Target, splicing factor PWI from Botryosphaeriaceae (possibly one domain of the protein): MKLLKSTKFPPEFEEKVDTTKVQMDIMKKWIATKIQQILENDDDMVVDFVYNLLDGERYPDPKKLQIALGGFLHEDAPRFVKEFWSLCLSAQSNKDTLGVPRELLEMKKDEMKQDKVRRIHPV
Starting binder, a 69-residue minibinder: SLNSGESPEVRAARRRKRARVMAEILDEAIAEVQRILDEAGDILDPDTREALENIDLALAVAFDVYRSQ

Backbone model:
Amino acid sequence: MKLLKSTKFPPEFEEKVDTTKVQMDIMKKWIATKIQQILENDDDMVVDFVYNLLDGERYPDPKKLQIALGGFLHEDAPRFVKEFWSLCLSAQSNKDTLGVPRELLEMKKDEMKQDKVRRIHPV
Amino acid sequence: SLNSGESPEVRAARRRKRARVMAEILDEAIAEVQRILDEAGDILDPDTREALENIDLALAVAFDVYRSQ
């Protein structure tokens, strides 16, 4: 709690995320990929820690999540939680995306364009 | 009593089985949305067409997630 009061957080952390409006299974996959990239390993211990913090939380607290991850992610914890929160806010604000962040839809759209090009000119 | 006596290996196997079922359901839903877009896309009002295209992409993202488990 002392660290919570002294740490400056991004303004988007004041916006609430209702996880019933977000596809959390998709977000959990993103979390696993991102944490494994940050830690440069496939150890799931920190990933499972994050999943446990989120399980059963309809309205997660991103400030507490960032503080809890500080011991594992150190300087990367603020960037990780900021990106995570931004994706959740995107997911819940777009009614036609079924709770999927717009950013992930755009990545998939771009991926499908590249697959179409490869199939026309296979190696 | 939920998960009482259940090993992590059994829990993981149950999760993978659920993911395969979800991927099959999503694949069928994708085919239905794509059929609507193919058969009626030119006569849909623009807002409805855009919504179906976004739904198609969202289903595809979800399919990838469950297929990868």

Structures and binding outcomes in this note are all computed; none has been measured, and whether any of these designs binds is unknown.

The target site combines greasy and charged surface. Ile26, Leu104 and Leu105, on target helices, and Val100, in a loop, form a hydrophobic patch, with Leu98 and Met112 offering further nonpolar surface. Around them lie the acidic residues Asp25, Asp96 and Glu111 and the basic residues Lys29, Lys108 and Lys109. The binder meets this site mainly through its second helix. There, Val61 sits on the hydrophobic patch, Ala58 touches Thr97, Leu98 and Val100, and Val65 covers Ile26 and Lys29. Asp64 forms a salt bridge with target Lys108, although target Glu111, of like charge, is close by. Tyr66 hydrogen-bonds to target Asp25.

Each step below applies its mutations to the baseline, meaning the best design so far.

**Step 1: A60D + D64Y**

A60D and D64Y change two positions on binder helix 2. Together they are predicted to destabilize the complex strongly, and the baseline stays as it is. In the baseline, Ala60 rests against target Lys108 and Asp64 pairs with the same lysine. With both mutations, the model no longer places the binder confidently, so no new contacts can be read. Loss of the negative charge at position 64 is a plausible cause, but the pair does not isolate it.

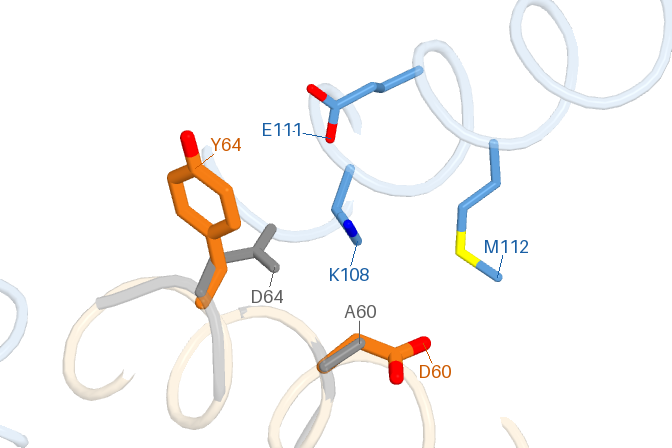
A60D and D64Y laid onto the earlier pose, near target Lys108, Glu111 and Met112 (old side chains gray, new ones orange, target residues blue). Here and below, any dashes link polar atoms that lie close in one sampled model; the discussion ignores those that don't recur across predictions.

**Step 2: L57F + Y66K**

L57F exchanges one hydrophobic side chain for a larger, aromatic one, while Y66K puts a positive charge in place of a tyrosine. Predicted affinity is far lower for the pair, and neither mutation is kept. Before the change, Leu57 lies on target Lys109 and Met112, and Tyr66 both hydrogen-bonds to and lies against target Asp25. Afterwards there is no reliable binding pose. Lysine opposite an aspartate looks reasonable on charge alone, so the contacts do not explain the result.

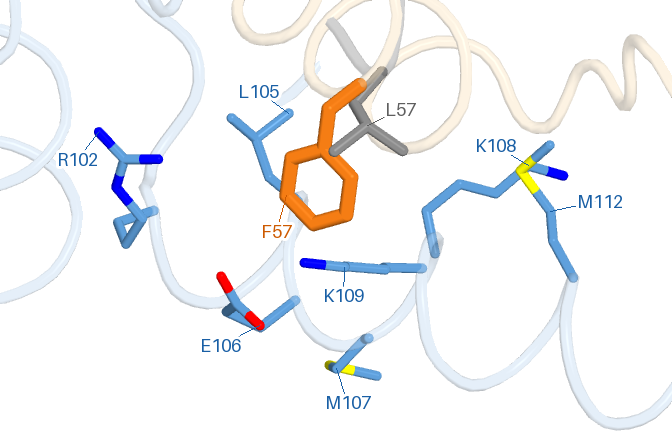
L57F laid onto the earlier pose, beside target Lys108, Lys109 and Met112.

**Step 3: L57H + S68A**

L57H places a polar ring where leucine was, and S68A trims a serine near the end of helix 2. The two are predicted to weaken binding by a large margin, so the baseline is unchanged. Leu57 contacts target Lys109 and Met112, whereas Ser68 only grazes target Lys29. The predicted complex loses its defined arrangement. Histidine's polarity may suit the surface of Met112 less well than leucine does, though S68A cannot be excluded as a contributor.

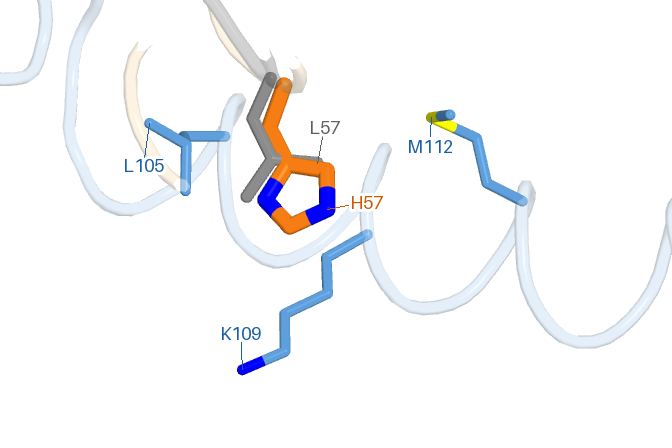
L57H beside target Leu105, Lys109 and Met112.

**Step 4: A51S + A60S**

A51S and A60S each add a small hydroxyl group to helix 2. The pair is predicted to strengthen binding, and both mutations enter the baseline. Ala51 only grazes target Asp96, while Ser51 hydrogen-bonds to it and rests against it. Position 60 touches target Lys108 both before and after. Leu59 also gains contact with target Leu98. The new hydrogen bond at position 51 offers a likely reason, but the two serines are not tested apart.

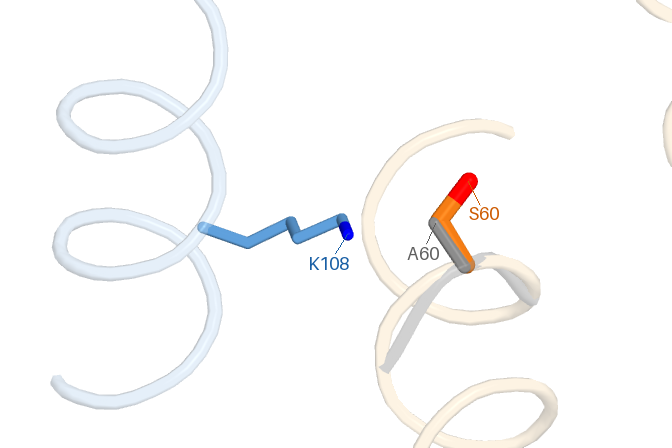
A60S beside target Lys108.

**Step 5: R18I + D64H**

R18I removes a positive charge from helix 1, and D64H removes a negative one from helix 2. The complex is predicted to be greatly destabilized, and the baseline remains in place. Arg18 forms a salt bridge with target Asp25, and Asp64 forms one with target Lys108. Neither isoleucine nor neutral histidine can replace the lost charge, which probably matters here. With no dependable pose for the variant, the two losses cannot be weighed separately.

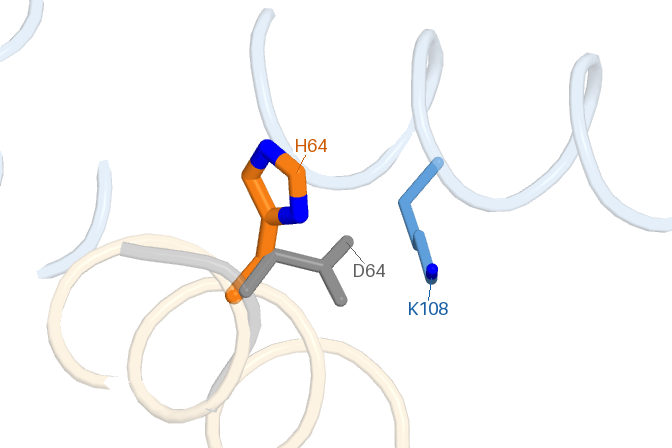
D64H laid onto the earlier pose, beside target Lys108.

**Step 6: G41P + S60A**

G41P alters a helix 1 residue that has no steady contact with the target, and S60A restores the original alanine at position 60. Predicted affinity is lower, and the baseline keeps Gly41 and Ser60. Position 60 still rests on target Lys108 after the change, and position 41 still makes no steady contact. The contacts therefore do not explain the drop. Proline's rigidity could disturb the binder itself, but the loss of the serine hydroxyl is an equally open possibility.

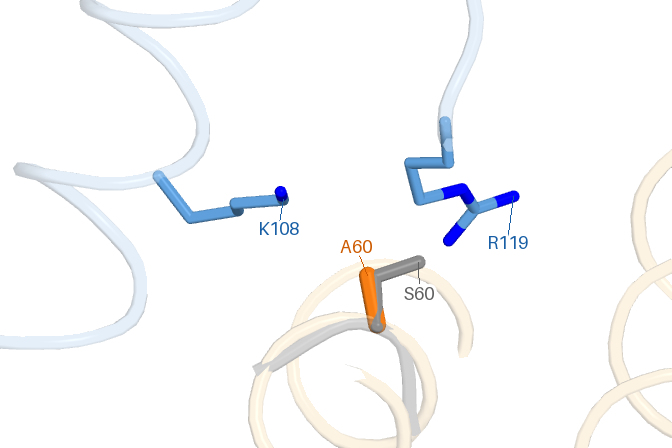
S60A near target Lys108 and Arg119.

**Step 7: S51K + Y66K**

S51K and Y66K introduce two lysines on helix 2. They are predicted to weaken binding severely, and the baseline does not take them up. Ser51 hydrogen-bonds to target Asp96, and Tyr66 does the same with target Asp25. Each lysine would face an acidic residue, yet the model finds no well-defined complex. Opposite charge is evidently not enough in this prediction, and the contacts do not show which lysine does the harm.

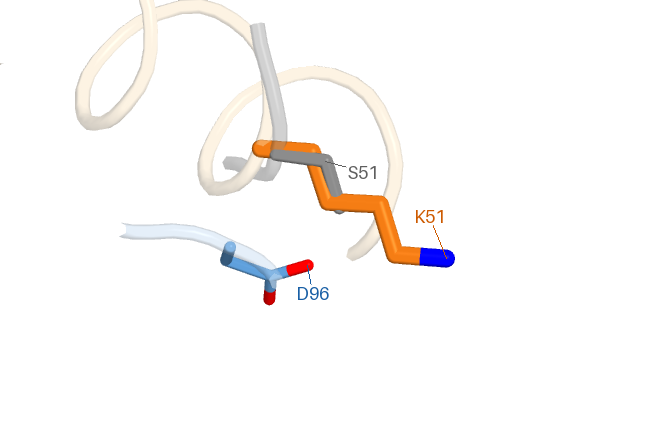
S51K beside target Asp96.

**Step 8: S51N + D64S**

S51N enlarges a polar side chain, and D64S replaces a charged residue with a neutral one. The result is a much lower predicted affinity, so both positions revert to the baseline. Asn51 merely brushes target Asp96, without the hydrogen bond that Ser51 makes. Ser64 hydrogen-bonds to target Lys108 in place of the salt bridge. Contacts from Ala58 to target Thr97 and Val100, and from Leu59 to target Leu98, also disappear. Weaker polar anchoring at both positions is a reasonable inference, with the shares unknown.

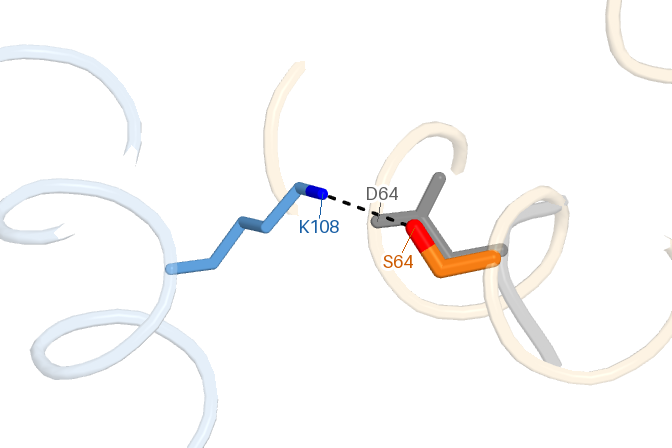
D64S beside target Lys108.

**Step 9: I55V + D64F**

I55V shortens a hydrophobic side chain slightly, and D64F turns an aspartate into an aromatic residue. This combination is predicted to destabilize the complex heavily, and it is not carried forward. In the baseline, Ile55 makes only light contact with target Asp96 and Leu98, while Asp64 is paired with target Lys108. The variant has no trustworthy pose. Phenylalanine cannot form the salt bridge, which may account for much of the loss, although I55V changes at the same time.

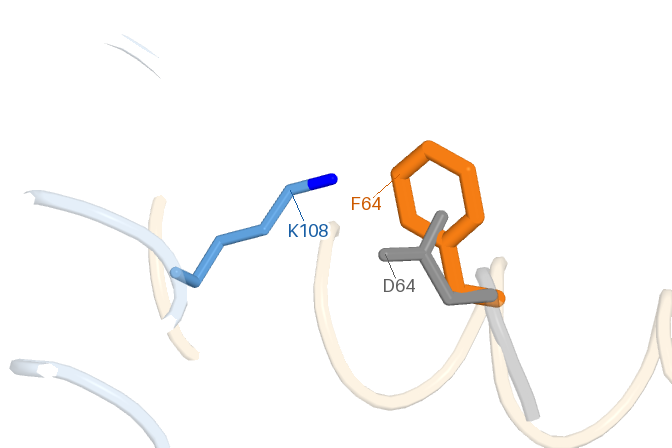
D64F laid onto the earlier pose, beside target Lys108.

**Step 10: L59A + S60Q**

L59A cuts back a hydrophobic side chain, and S60Q lengthens a polar one. Predicted binding is weaker, and the baseline stands. Leu59 rests on target Leu98, a contact that Ala59 does not keep. Gln60 remains against target Lys108 and adds contact with target Arg119. The lost hydrophobic contact is a likely contributor, since the additional reach of glutamine does not make up the difference.

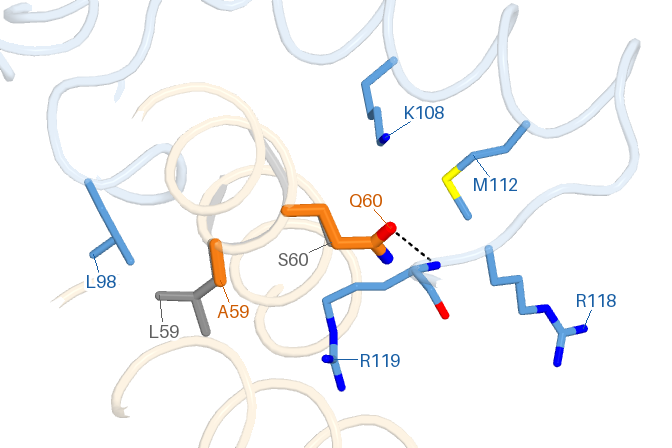
L59A and S60Q near target Leu98, Lys108 and Arg119.

**Step 11: L26H + N54T**

L26H changes a helix 1 residue without steady target contact, and N54T changes a helix 2 residue at the interface. The pair is predicted to stabilize the complex, and both mutations join the baseline. Asn54 touches target Asp96; Thr54 touches Asp96 and also Thr97. Leu57 gains contact with target Lys108. Ser51 no longer lies against Asp96, though its hydrogen bond to that residue remains. Threonine's methyl group may help it meet Thr97, but a contribution from His26 within the binder cannot be ruled out.

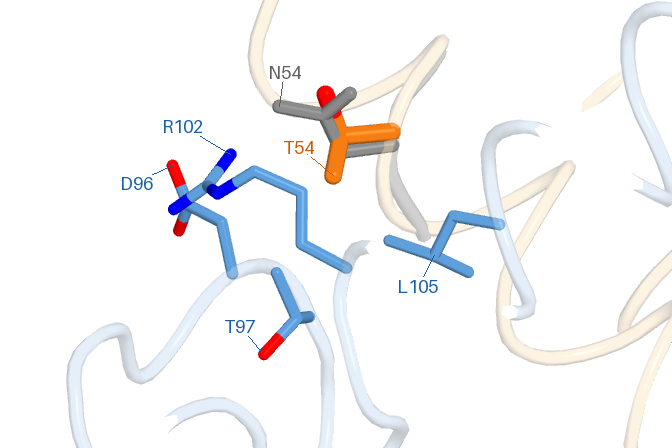
N54T near target Asp96 and Thr97.

**Step 12: E24K + I55S**

E24K reverses a charge on helix 1, away from steady target contact, and I55S swaps a hydrophobic side chain for a small polar one. Binding is predicted to be far weaker, leaving the baseline unaltered. Ile55 now rests on target Leu98; the Ser55 side chain instead hydrogen-bonds to the backbone of target Asp96. Elsewhere, Ser60 loses target Lys108 and Val61 loses target Ile26. Giving up hydrophobic surface next to Leu98 is a probable cause, with E24K a possible partner.

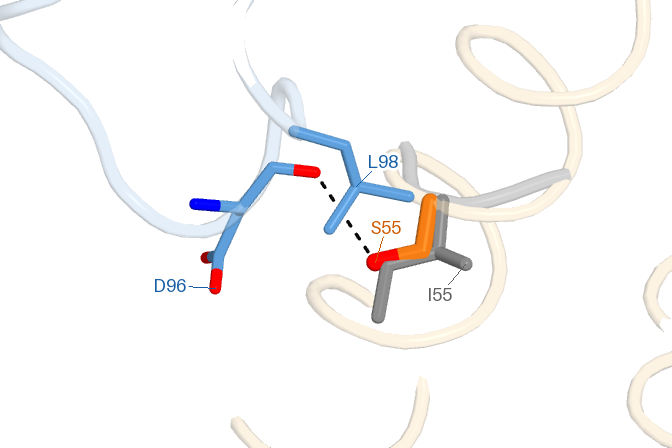
I55S beside target Asp96 and Leu98.

**Step 13: D56W + S60N**

D56W places a large aromatic residue where an aspartate makes no steady target contact, and S60N extends a polar side chain. Predicted affinity is essentially unchanged, so the baseline is retained. Trp56 lies against target Met112, and Asn60 touches both Lys108 and Met112 of the target. These additional contacts bring no predicted gain, and the contacts themselves do not say why.

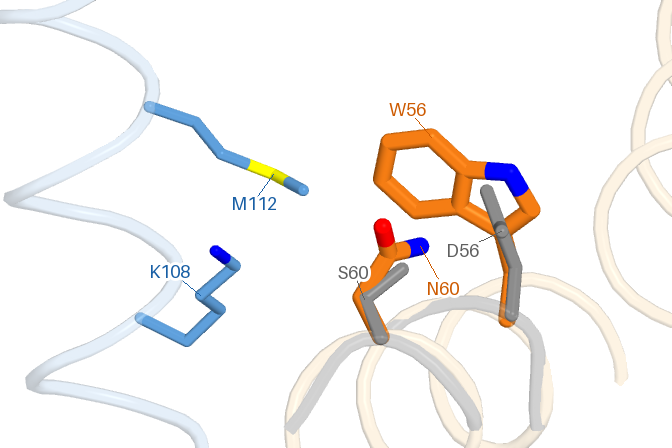
D56W and S60N near target Lys108 and Met112.

**Step 14: R18Y + S60N**

R18Y replaces a charged helix 1 residue with an aromatic one, and S60N is tried again in this new pairing. The complex is predicted to be about as stable as before, and the baseline does not change. Arg18 has a salt bridge with target Asp25, which Tyr18 reduces to a light touch. Asn60 keeps the contact with target Lys108. The salt bridge from position 18 therefore appears to contribute little here, unless Asn60 compensates for its loss.

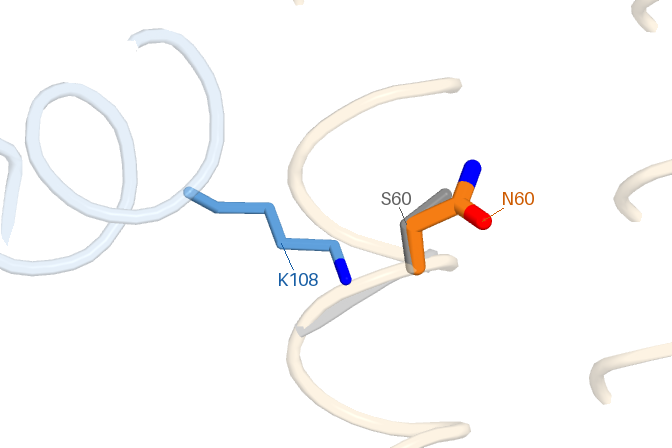
S60N beside target Lys108.

**Step 15: V65D + R67W**

V65D puts a negative charge at a hydrophobic helix 2 position, and R67W places a bulky aromatic residue nearby. Together they are predicted to destabilize the complex to a large degree, and the baseline keeps Val65 and Arg67. Val65 covers target Ile26 and Lys29, while Arg67 has only slight contact with target Pro122. No confident arrangement survives the change. A charged side chain against Ile26 is probably unfavorable, but R67W may also play a part.

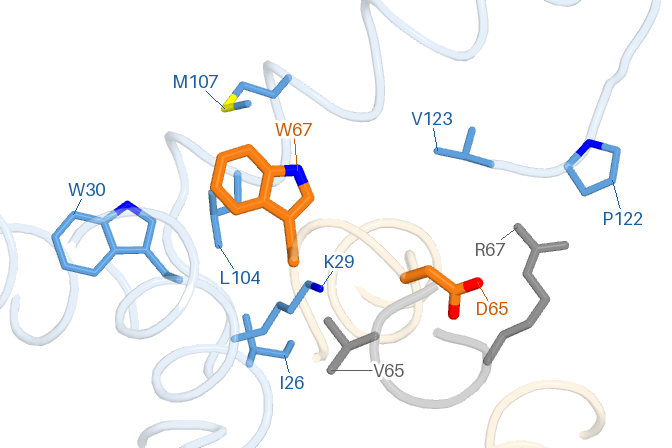
V65D and R67W laid onto the earlier pose, near target Ile26, Lys29 and Pro122.

**Step 16: L57Q + V61F**

L57Q makes a hydrophobic position polar, and V61F enlarges the side chain over the hydrophobic patch. Predicted affinity falls sharply, and neither mutation is adopted. Leu57 lies on target Lys108 and Lys109. Val61 touches Ile26, Val100, Leu104, Leu105 and Lys108 of the target. The variant yields no settled complex. Phenylalanine may be too large for a spot that valine already fills, though the polar glutamine could be equally responsible.

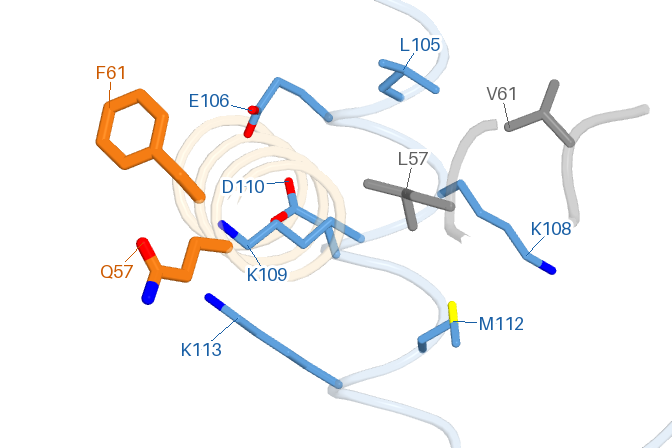
L57Q and V61F laid onto the earlier pose, near target Leu105, Lys108, Lys109 and Met112.

**Step 17: R18Y + D56W**

R18Y and D56W, each seen earlier with a different partner, are combined here. They are predicted to leave binding strength about level, and the baseline is kept. Tyr18 again has only slight contact with target Asp25 in place of Arg18's salt bridge, and Trp56 again lies against target Met112. Ser60 loses its contact with target Lys108. The gain at Met112 may offset the losses, but the pair does not establish this.

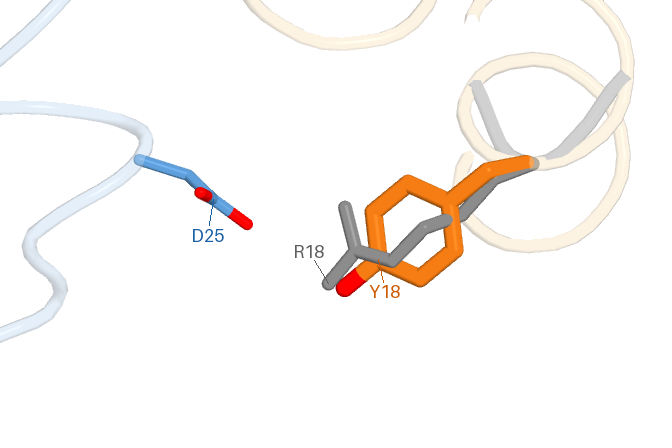
R18Y beside target Asp25.

**Step 18: R16A + I43R**

R16A removes a positive charge from helix 1, and I43R adds one further along the same helix. No meaningful change in affinity is predicted, and the baseline again stays as it is. Neither position has steady target contact before or after the mutations. That fits the flat result, since the interface is left alone.

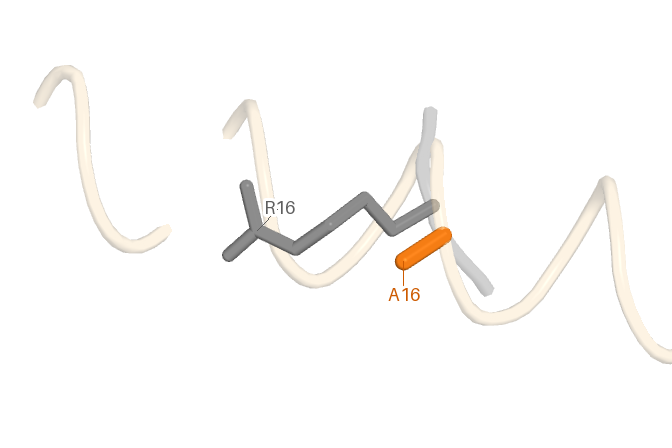
R16A on binder helix 1, with no target residue close enough to be drawn.

**The resulting design**

The best design is the baseline set at step 11, which carries L26H + A51S + N54T + A60S relative to the start. It is predicted to bind far more strongly than the starting design, and its modelled interface is confident.

Final binder: SLNSGESPEVRAARRRKRARVMAEIHDEAIAEVQRILDEAGDILDPDTRESLETIDLALSVAFDVYRSQ

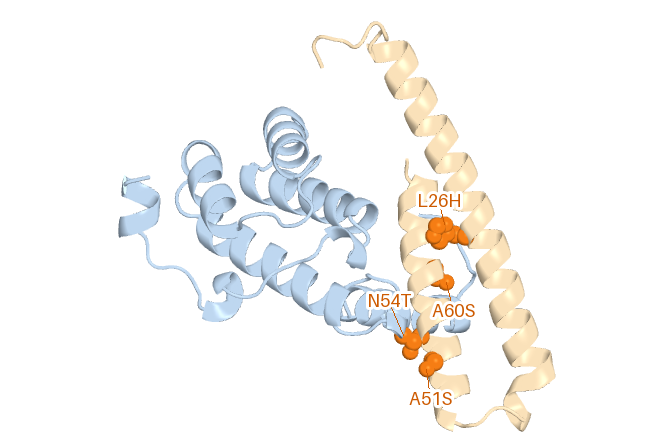
The whole final complex, with the target pale blue, the binder pale orange and the side chains that differ from the start shown as orange spheres.

**What this target wants from a binder**

The predictions favor a binder helix with a hydrophobic face and a few well-placed polar groups. Val61 is central, covering target Ile26, Val100, Leu104 and Leu105, and Val65 extends that cover along Ile26 and Lys29. The tested phenylalanine at 61 and aspartate at 65 both belong to strongly disfavored pairs. Ala58, never mutated, fits against Thr97, Leu98 and Val100.

Near target Leu98, positions 55 and 59 favor hydrophobic side chains: isoleucine and leucine outperform the variants tried, always with the caveat of a second mutation. Position 57 favors leucine specifically. Phenylalanine, histidine and glutamine all appear in much weaker predicted designs, so hydrophobicity alone may not be enough.

Aspartate at 64 is the most consistent polar preference. Tyrosine, histidine, serine and phenylalanine each accompany a large predicted loss, in keeping with a need for negative charge opposite target Lys108. Tyrosine at 66 is preferred to lysine in both pairs tested. Near target Asp96, serine at 51 and threonine at 54 belong to the improved pairs, while lysine and asparagine at 51 appear in much weaker ones.

Position 60, beside Lys108, is more forgiving: serine is in the best design, and asparagine is neutral in two pairings. Positions 16, 18, 43 and 56 also tolerate the changes seen in neutral pairs, though R18I appears in a strongly disfavored one. The main things to avoid are losing the charge at 64, placing polar or charged groups on the hydrophobic face, and assuming that a lysine facing an acidic target residue will help. Because every step joins two mutations, these remain preferences of the model rather than isolated effects.